Mutating a minibinder against a TRAM domain-containing protein

The target was a TRAM domain-containing protein from Candidatus Saccharibacteria. Its binding site combined a surface of strands and loops with a helical stretch near the C-terminus.

Target sequence: MENIILIISSIILIESTYLFWKNINKNSYKKIQNPILVDTSVLIDGRIIDVARSGFIMQPLTIPRSVIGELQYLADQADSEKRSRARHGLDNVSLLQHMPGVEVIILGDGSKADEGVDERLLKLAKQYNGVICTIDYNLNKVAQVESIKVLNINDLAMGLRMAYLPGERINLELTQKGQDASQAVGHLRDGTMVVVENASKMIGREVEVEFIRSLQTAAGKMMFAKVVNNHDDKPRPFKESGFNKNKPHRNNKRTSFNNHQRQKKSRSQDSEQDLINLVNRQD

Starting binder, a helical minibinder of 93 residues: SKRRKAEKKYRKAAKKAEKLLPNLNKTLRKAMKIYKAMPDDPPEDELRPLLMKAELDAFFIIAYIEASEPSEEYEKLSEELVEIHRMIQQALQ

Predicted starting complex, target first:
Amino acid sequence: MENIILIISSIILIESTYLFWKNINKNSYKKIQNPILVDTSVLIDGRIIDVARSGFIMQPLTIPRSVIGELQYLADQADSEKRSRARHGLDNVSLLQHMPGVEVIILGDGSKADEGVDERLLKLAKQYNGVICTIDYNLNKVAQVESIKVLNINDLAMGLRMAYLPGERINLELTQKGQDASQAVGHLRDGTMVVVENASKMIGREVEVEFIRSLQTAAGKMMFAKVVNNHDDKPRPFKESGFNKNKPHRNNKRTSFNNHQRQKKSRSQDSEQDLINLVNRQD
Amino acid sequence: SKRRKAEKKYRKAAKKAEKLLPNLNKTLRKAMKIYKAMPDDPPEDELRPLLMKAELDAFFIIAYIEASEPSEEYEKLSEELVEIHRMIQQALQ
């Protein structure tokens, strides 16, 4: 019985996966080359050197000639601090060009950007369907308004400092039910799944959660969390939504507060803890 | 008695995996049916919830297989599920 179900499920999974993967690759790969356009702010900052050295940049870094021109102009200024920073930026261009495993392209867009380097980068990103690498707040905001993807090293640095350790807290958008009817699921910025206990009523909302534990498998990492409750921050009774909002359809959740749903949640948590102990058991 | 307790936990894990497999298969078939109806402009709003459910179910099946006693059939299935899970995560990006 169990083996027959497993065999049938495997055949269907294989067929479904093959077709799904074929469609995803067809759409994604055929679309576009996406150059990474590097701003002056990134080159002056210099943290791109360590990011590139670590092997995280597998696409060519594209530096417009107008960006190099701006660095050269700043390097000739009388202000010694600006001059020193601009020369450091030029040194970083050279360092990237000679770095093993990193490809740098100098884009011939002209030696000068009469409209300004920021405007030039926006135009180039649209022209080549590329992304902009910058730490400049204003350029980042303008690019986002124009639907241009931005790679911001400050955001990367902030994300790397967030430890997803037990007791850590983060705001998380809850998007779907978990395996248990009381659970909700969200994704961290790096794609990691987070299962949040007793949060099904909050699906569709951004909620502060506290990490409890993790589960590591061959498929990656999953986090388990609970809703942060400074004052039992459950949905208020008079906030009960009807059909006219994207509200908890599960007003039944309040009713099930008095029935098997609570027991089922408790049993589901016990089962998941047993699973975590067995899988994470590296004693 | 310790051995018997461990074998009972392994059988529980295997049963959990087998219980989730039909859910994953149903979700994947539903997603593929929607995709086939509009392959050039797939409706993301309909597909995304199904893909997220499949992502969750696939992860737990893999975890339960890893918590069960080894078998060639489960190991092969786990390898296929890891690939499926990876592909779903790419699609959700």
């Amino acid at each position: 019985m169990e083996n027959i179900i497993l065999i049938i499920s495997s055949i269907i999974l294989i067929e479904s996966t093959y077709l799904f993967w074929k469609n995803i690759n067809k759409n994604s790969y055929k679309k576009i080359q996406n150059p990474i356009l590097v701003d002056t702010s990134v080159l002056i900052d210099g943290r791109i050197i360590d990011v590139a050295r670590s092997g995280f940049i597998m696409q060519p870094l594209t530096i417009p000639r107008s960006v190099i021109g701006e660095l050269q102009y700043l390097a000739d200024q009388a202000d010694s601090e600006k001059r020193s920073r601009a020369r450091h930026g030029l040194d970083n261009v050279s360092l990237l060009q000679h770095m093993p495993g990193v490809e740098v392209i100098i884009l011939g867009d002209g030696s000068k950007a009469d409209e300004g380097v920021d405007e030039r980068l926006l135009k180039l990103a649209k022209q080549y369907n590329g992304v902009i690498c910058t730490i400049d707040y204003n350029l980042n905001k303008v690019a986002q308004v124009e639907s241009i993807k931005v790679l911001n090293i400050n955001d990367l640095a902030m994300g790397l400092r967030m430890a997803y350790l037990p007791g850590e807290r983060i705001n998380l958008e809850l998007t779907q039910k978990g395996q248990d009817a009381s659970q909700a699921v969200g994704h961290l910025r790096d794609g990691t799944m987070v299962v949040v206990e007793n949060a099904s009523k909050m699906i569709g909302r951004e909620v502060e959660v506290e990490f409890i534990r993790s589960l590591q498998t061959a498929a990656g990492k999953m986090m388990f969390a609970k809703v942060v409750n400074n004052h039992d921050d459950k949905p208020r009774p008079f906030k009960e939504s009807g059909f006219n909002k994207n509200k908890p359809h599960r007003n039944n959740k309040r009713t099930s507060f008095n029935n098997h749903q609570r027991q089922k949640k408790s049993r589901s948590q016990d089962s998941e803890q047993d699973l975590i102990n067995l899988v994470n058991r590296q004693d | 008695s310790k051995r018997r307790k461990a074998e009972k936990k392994y059988r529980k894990a295997a049963k959990k995996a087998e219980k989730l497999l039909p859910n994953l298969n149903k979700t994947l078939r539903k997603a593929m049916k929607i995709y086939k109806a509009m392959p050039d402009d797939p409706p993301e709003d309909e597909l995304r919830p199904l893909l997220m459910k499949a992502e969750l179910d696939a992860f737990f099946i893999i975890a339960y297989i890893e918590a069960s006693e080894p078998s060639e059939e489960y190991e092969k299935l786990s390898e296929e599920l890891v690939e499926i899970h990876r592909m779903i995560q790419q699609a959700l990006q």

None of these binders was made or assayed, and all structures and binding effects are predictions. Each variant was built on the best design so far and compared with it.

The binder's third helix lay across the site, where F59 met a largely nonpolar patch formed by the target's M193, L215, T217, A219, G220, K221 and M222. Beside it, binder L56 rested on target G178, V185 and M193, while binder E55 hydrogen-bonded to target H187. Mutations below always refer to the binder.

F60->Y was predicted to improve binding. In the third helix, the phenylalanine had packed against target Q179, M222, F224, E272 and L275. Tyrosine kept most of this packing, though not with F224, and added a hydrogen bond to E272. A ring tipped with a hydroxyl probably suited a spot where nonpolar side chains bordered a carboxylate. Y60 was carried forward.

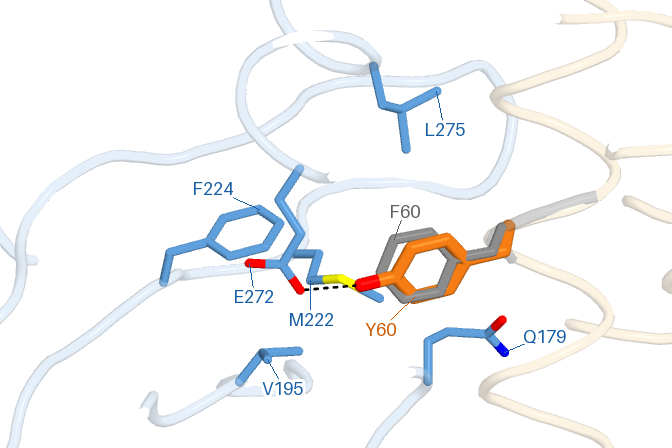
F60->Y near target Q179, M222, F224, E272 and L275, with the old side chain in gray, the new one in orange and target residues in blue. Throughout, dashed lines are the polar contacts of just the one model drawn; only those that persist from model to model count as bonds in the text.

With E69->P/E79->D, computed binding went up. Neither position, in the loop after the third helix and in the fourth helix respectively, held a steady contact with the target before or after. Proline may have stiffened the loop, but the contacts offered no explanation and the mutations were not separated. Both were kept.

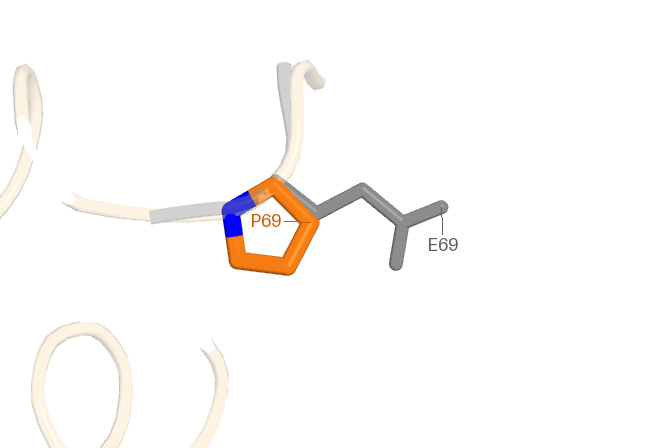
E69->P, with the old binder laid onto the new pose and no target residue close enough to draw.

R29->W/E66->K ranked lower and was dropped. Position 29, in the second helix, stayed clear of the target. E66, in the third, had packed on target T217 and hydrogen-bonded to the backbone of A218. Lysine instead reached the backbone of Q216 and touched V279, while binder M52 lost its packing on target H187. A carboxylate can accept a hydrogen bond from a backbone amide and lysine cannot, which may have mattered, although the tryptophan could also have contributed.

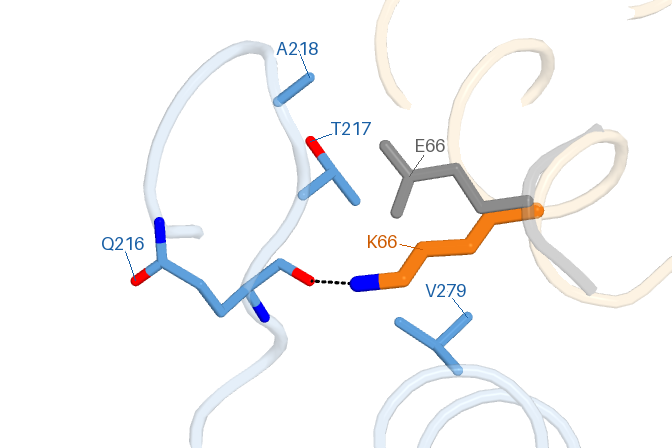
E66->K near target Q216, T217, A218 and V279.

The modelled interaction got weaker with Y74->W/M87->F, so the variant was set aside. M87 had touched target W21 in the starting model, but by now neither of these fourth-helix positions made a lasting contact. The larger rings gained none, leaving the decline unexplained.

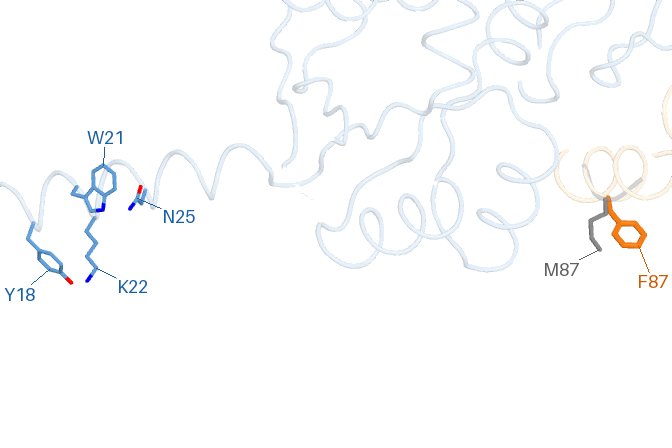
M87->F near target Y18, W21, K22 and N25.

M52->Q/Y60->F ranked far lower and was discarded. M52, in the third helix, had packed on target T175, Q176 and H187, with a backbone hydrogen bond to Q176. The variant could not be placed reliably on the target, so its contacts were unknown. Phenylalanine could not make the hydroxyl bond to target E272, but the starting design had docked without it. This cast suspicion on the glutamine or on the combination.

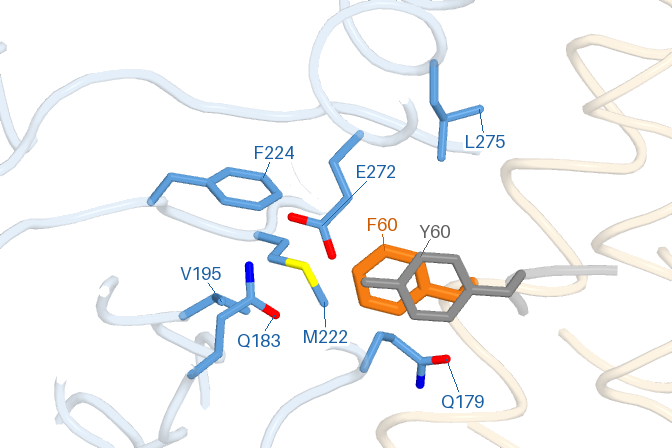
Y60->F near target Q179, M222, F224, E272 and L275.

For L28->V/F59->N, computed binding fell sharply, and neither mutation was retained. L28, in the second helix, had no regular partner on the target, whereas F59 had covered the patch around M193, L215 and M222. No dependable binding arrangement emerged. Replacing a broad ring with a small polar amide was the likelier cause, though an effect of valine on the fold could not be excluded.

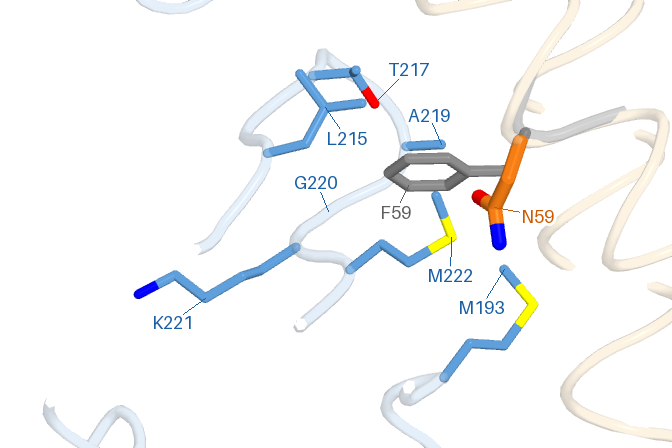
F59->N near target M193, L215, T217, A219 and M222, with the variant laid onto the earlier design's pose.

L81->Y was predicted to weaken binding and was not adopted. Neither side chain at this fourth-helix position engaged the target, yet binder M52 lost its packing on target H187. The effect therefore seemed indirect, perhaps arising from altered packing within the binder.

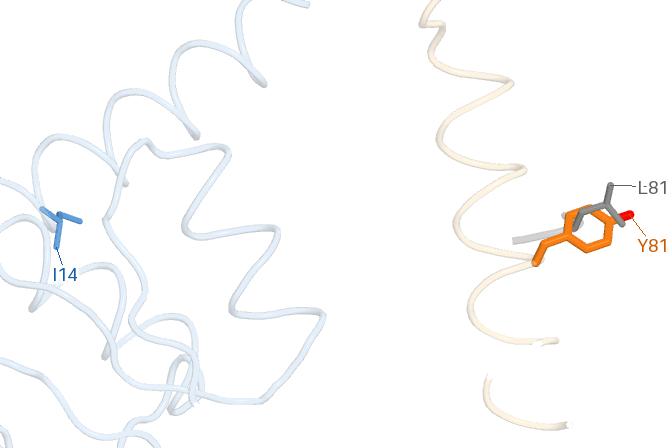
L81->Y near target I14.

M52->L/F59->E was predicted to impair binding severely and was rejected. Both original residues had packed on the target, and without them the binding geometry became uncertain. Glutamate would have brought a charge to the nonpolar patch around target M193 and M222, where shedding its water would be costly. A second polar replacement of F59 had thus accompanied a large loss, although the leucine's share was unknown.

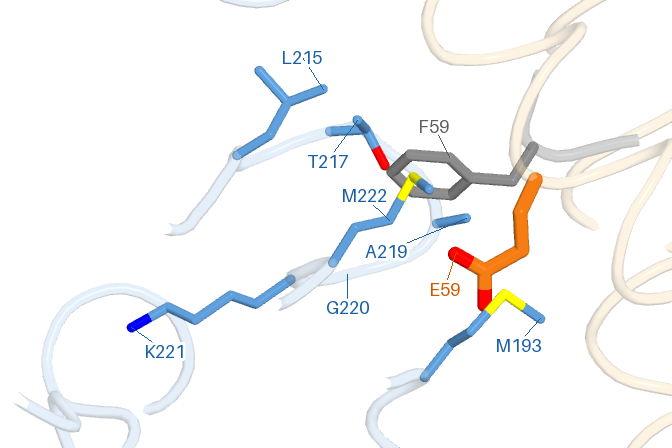
F59->E near target M193, L215, T217, A219 and M222.

The modelled interaction got stronger with T27->P/H85->F. Position 27, in the second helix, had no stable contact in either form. In the fourth helix, H85 had touched target A219, and phenylalanine packed on both A219 and M193. The binder also shifted, bringing its I62 against target A219. A more hydrophobic ring plausibly extended the packing around binder F59, but the proline might have helped too. This became the best design so far.

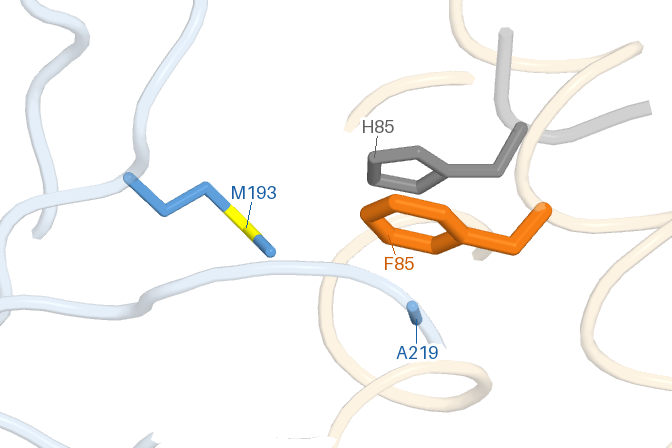
H85->F near target M193 and A219.

M52->E/K76->D ranked lower and went no further. Glutamate preserved the backbone hydrogen bond to target Q176 and the packing on H187, and traded methionine's packing on T175 for a hydrogen bond. Position 76, in the fourth helix, remained out of contact. Position 52 could evidently hold a polar residue in a docked model, but the new bond may not have repaid the cost of partly burying a charge. Both mutations also made the binder more negative.

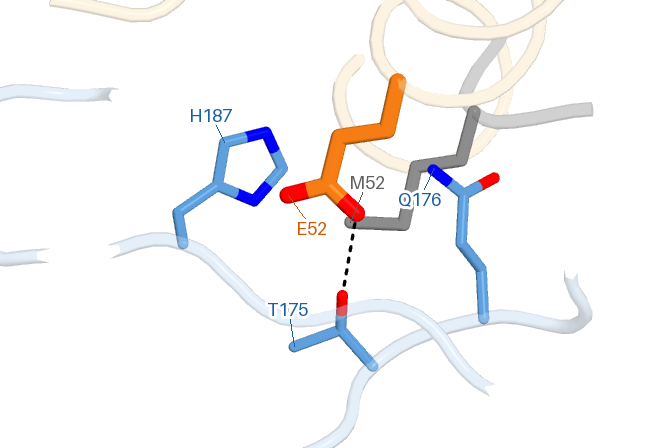
M52->E near target T175, Q176 and H187.

L56->N/L81->F ranked much lower and was abandoned. L56 had sat against target G178, V185 and M193, while L81 had no steady target contact. The variant found no trustworthy placement. Asparagine probably matched that nonpolar surface poorly, but an aromatic residue at 81 had already been unfavorable alone, so either mutation could have contributed.

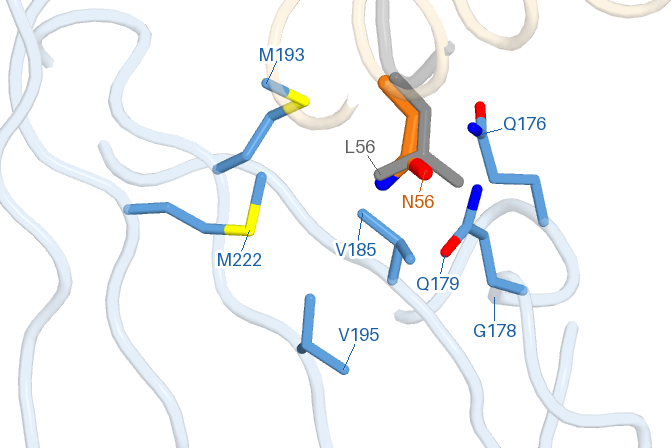
L56->N near target G178, V185, M193 and M222, with the variant laid onto the earlier design's pose.

Computed binding went down with L51->I/L81->M, and both leucines stayed. These conservative changes in the third and fourth helices made no direct contacts, just as before. Binder M52 even gained packing on target Q176, so the interface did not account for the result.

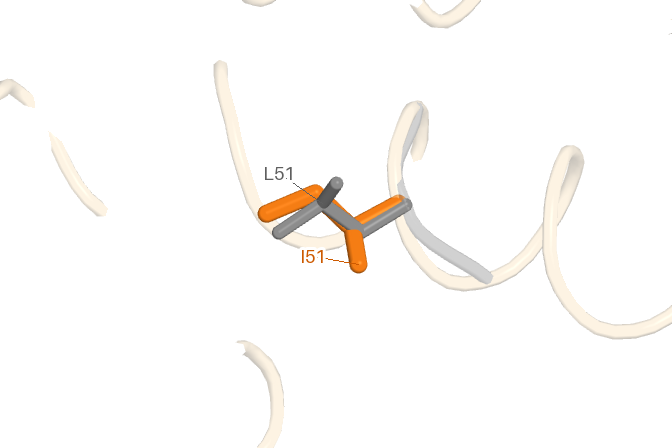
L51->I, with the old binder laid onto the new pose and no target residue near enough to show.

M87->E/Q90->E left predicted binding about the same and was not carried forward. Both fourth-helix positions lacked persistent contacts before and after, which may be why they tolerated the added charge.

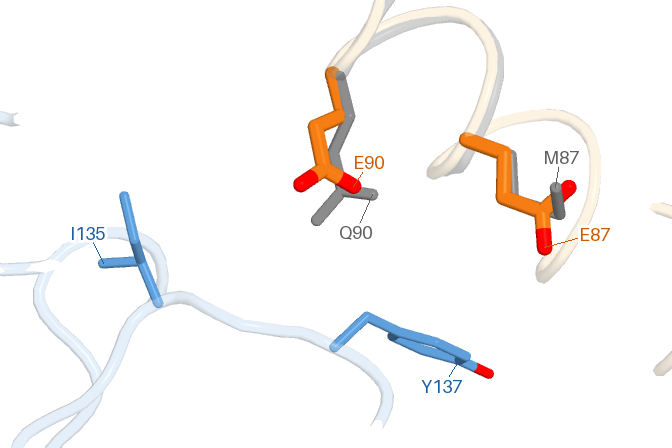
M87->E/Q90->E near target I135 and Y137, with the old binder laid onto the new pose.

K9->L/Y64->F was predicted to impair binding and was dropped. K9, in the first helix, had packed on target D274 and L278 and formed a salt bridge with D274, whereas leucine touched I276 and V279. In the third helix, position 64 moved from target L275 to L278 and V279. As the pose shifted, binder K12, A13 and K16 also met target V279. However, binder Y10 left target L278, F59 left L215, and Y60 lost its hydrogen bond to E272. The new peripheral packing apparently did not compensate for these losses.

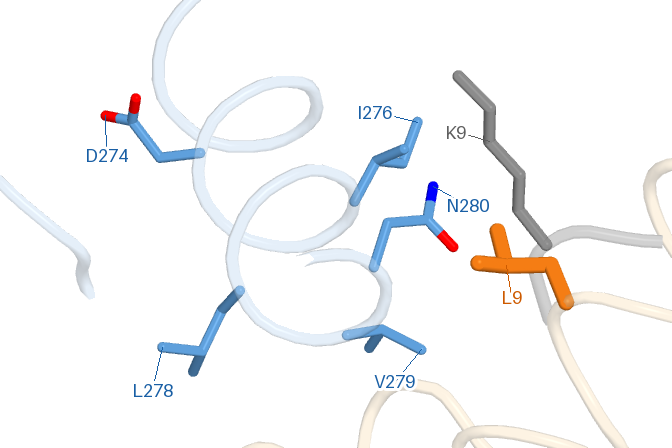
K9->L near target D274, I276, L278 and V279.

With S68->L, the modelled interaction got much weaker, so serine was retained. This loop position just after the third helix had no consistent target contact with either residue. The contacts gave no reason for the loss, though the turn may have needed a small or polar side chain.

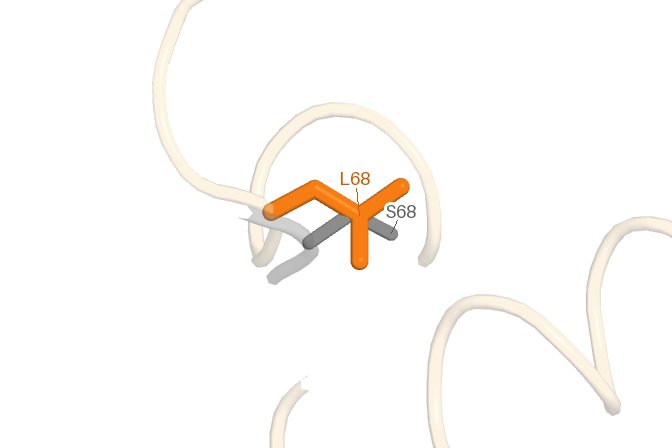
S68->L, with the old binder laid onto the new pose and no target residue within drawing range.

E7->Y/I34->N was predicted to strengthen binding, and both mutations were kept. Neither position, in the first and second helices respectively, contacted the target steadily before or after, but the pose changed. Binder P27 gained a backbone hydrogen bond to target Q179, binder K30 packed on the same residue, and binder M52 packed on target Q176. Binder K9 and Y10 left target L278, and K9 gave up its salt bridge with D274, suggesting that this bridge was dispensable. The benefit appeared indirect and could not be assigned to either mutation.

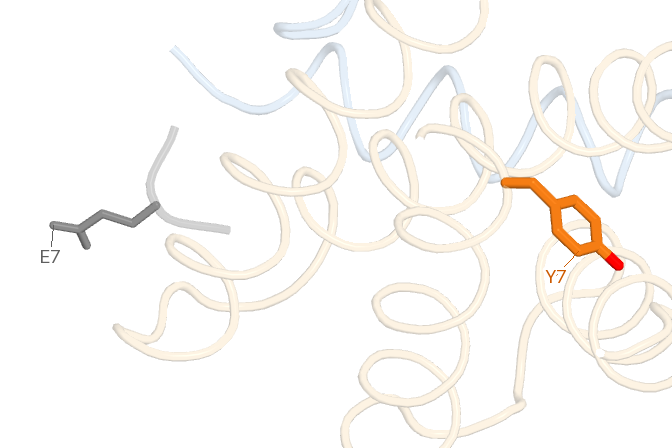
E7->Y, with the old binder laid onto the new pose and no target residue close enough to appear.

That variant was the best overall, carrying E7->Y/T27->P/I34->N/F60->Y/E69->P/E79->D/H85->F. It ranked far higher than the starting design, and its interface was modelled with confidence.

Final binder: SKRRKAYKKYRKAAKKAEKLLPNLNKPLRKAMKNYKAMPDDPPEDELRPLLMKAELDAFYIIAYIEASPPSEEYEKLSDELVEIFRMIQQALQ

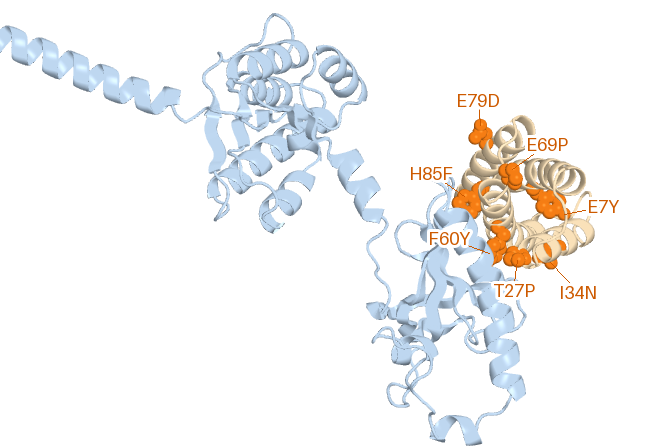
The whole final complex, with the target in pale blue, the binder in pale orange and side chains that differ from the start as orange spheres.

For this target, the predictions favored an interface carried by the binder's third helix. They favored an aromatic ring at 59 against target M193, L215 and M222, a nonpolar leucine at 56, and methionine at 52 beside target Q176. Tyrosine at 60, combining packing with a hydrogen bond to target E272, was the only gain traced to a single mutation. Phenylalanine at 85 appeared to extend the nonpolar contact over target M193 and A219.

Around this core, the best model placed binder E55 against target H187, binder E66 against the backbone of target A218, and binder D57 and K30 against target Q179 and D180, respectively. The predictions argued against polar replacements at 56 and 59, lysine at 66, and changes that cost the Y60 hydrogen bond, although this evidence came from paired mutations. They also favored leaving S68 and L81 in place, since mutations with no direct target contact could still lower computed binding.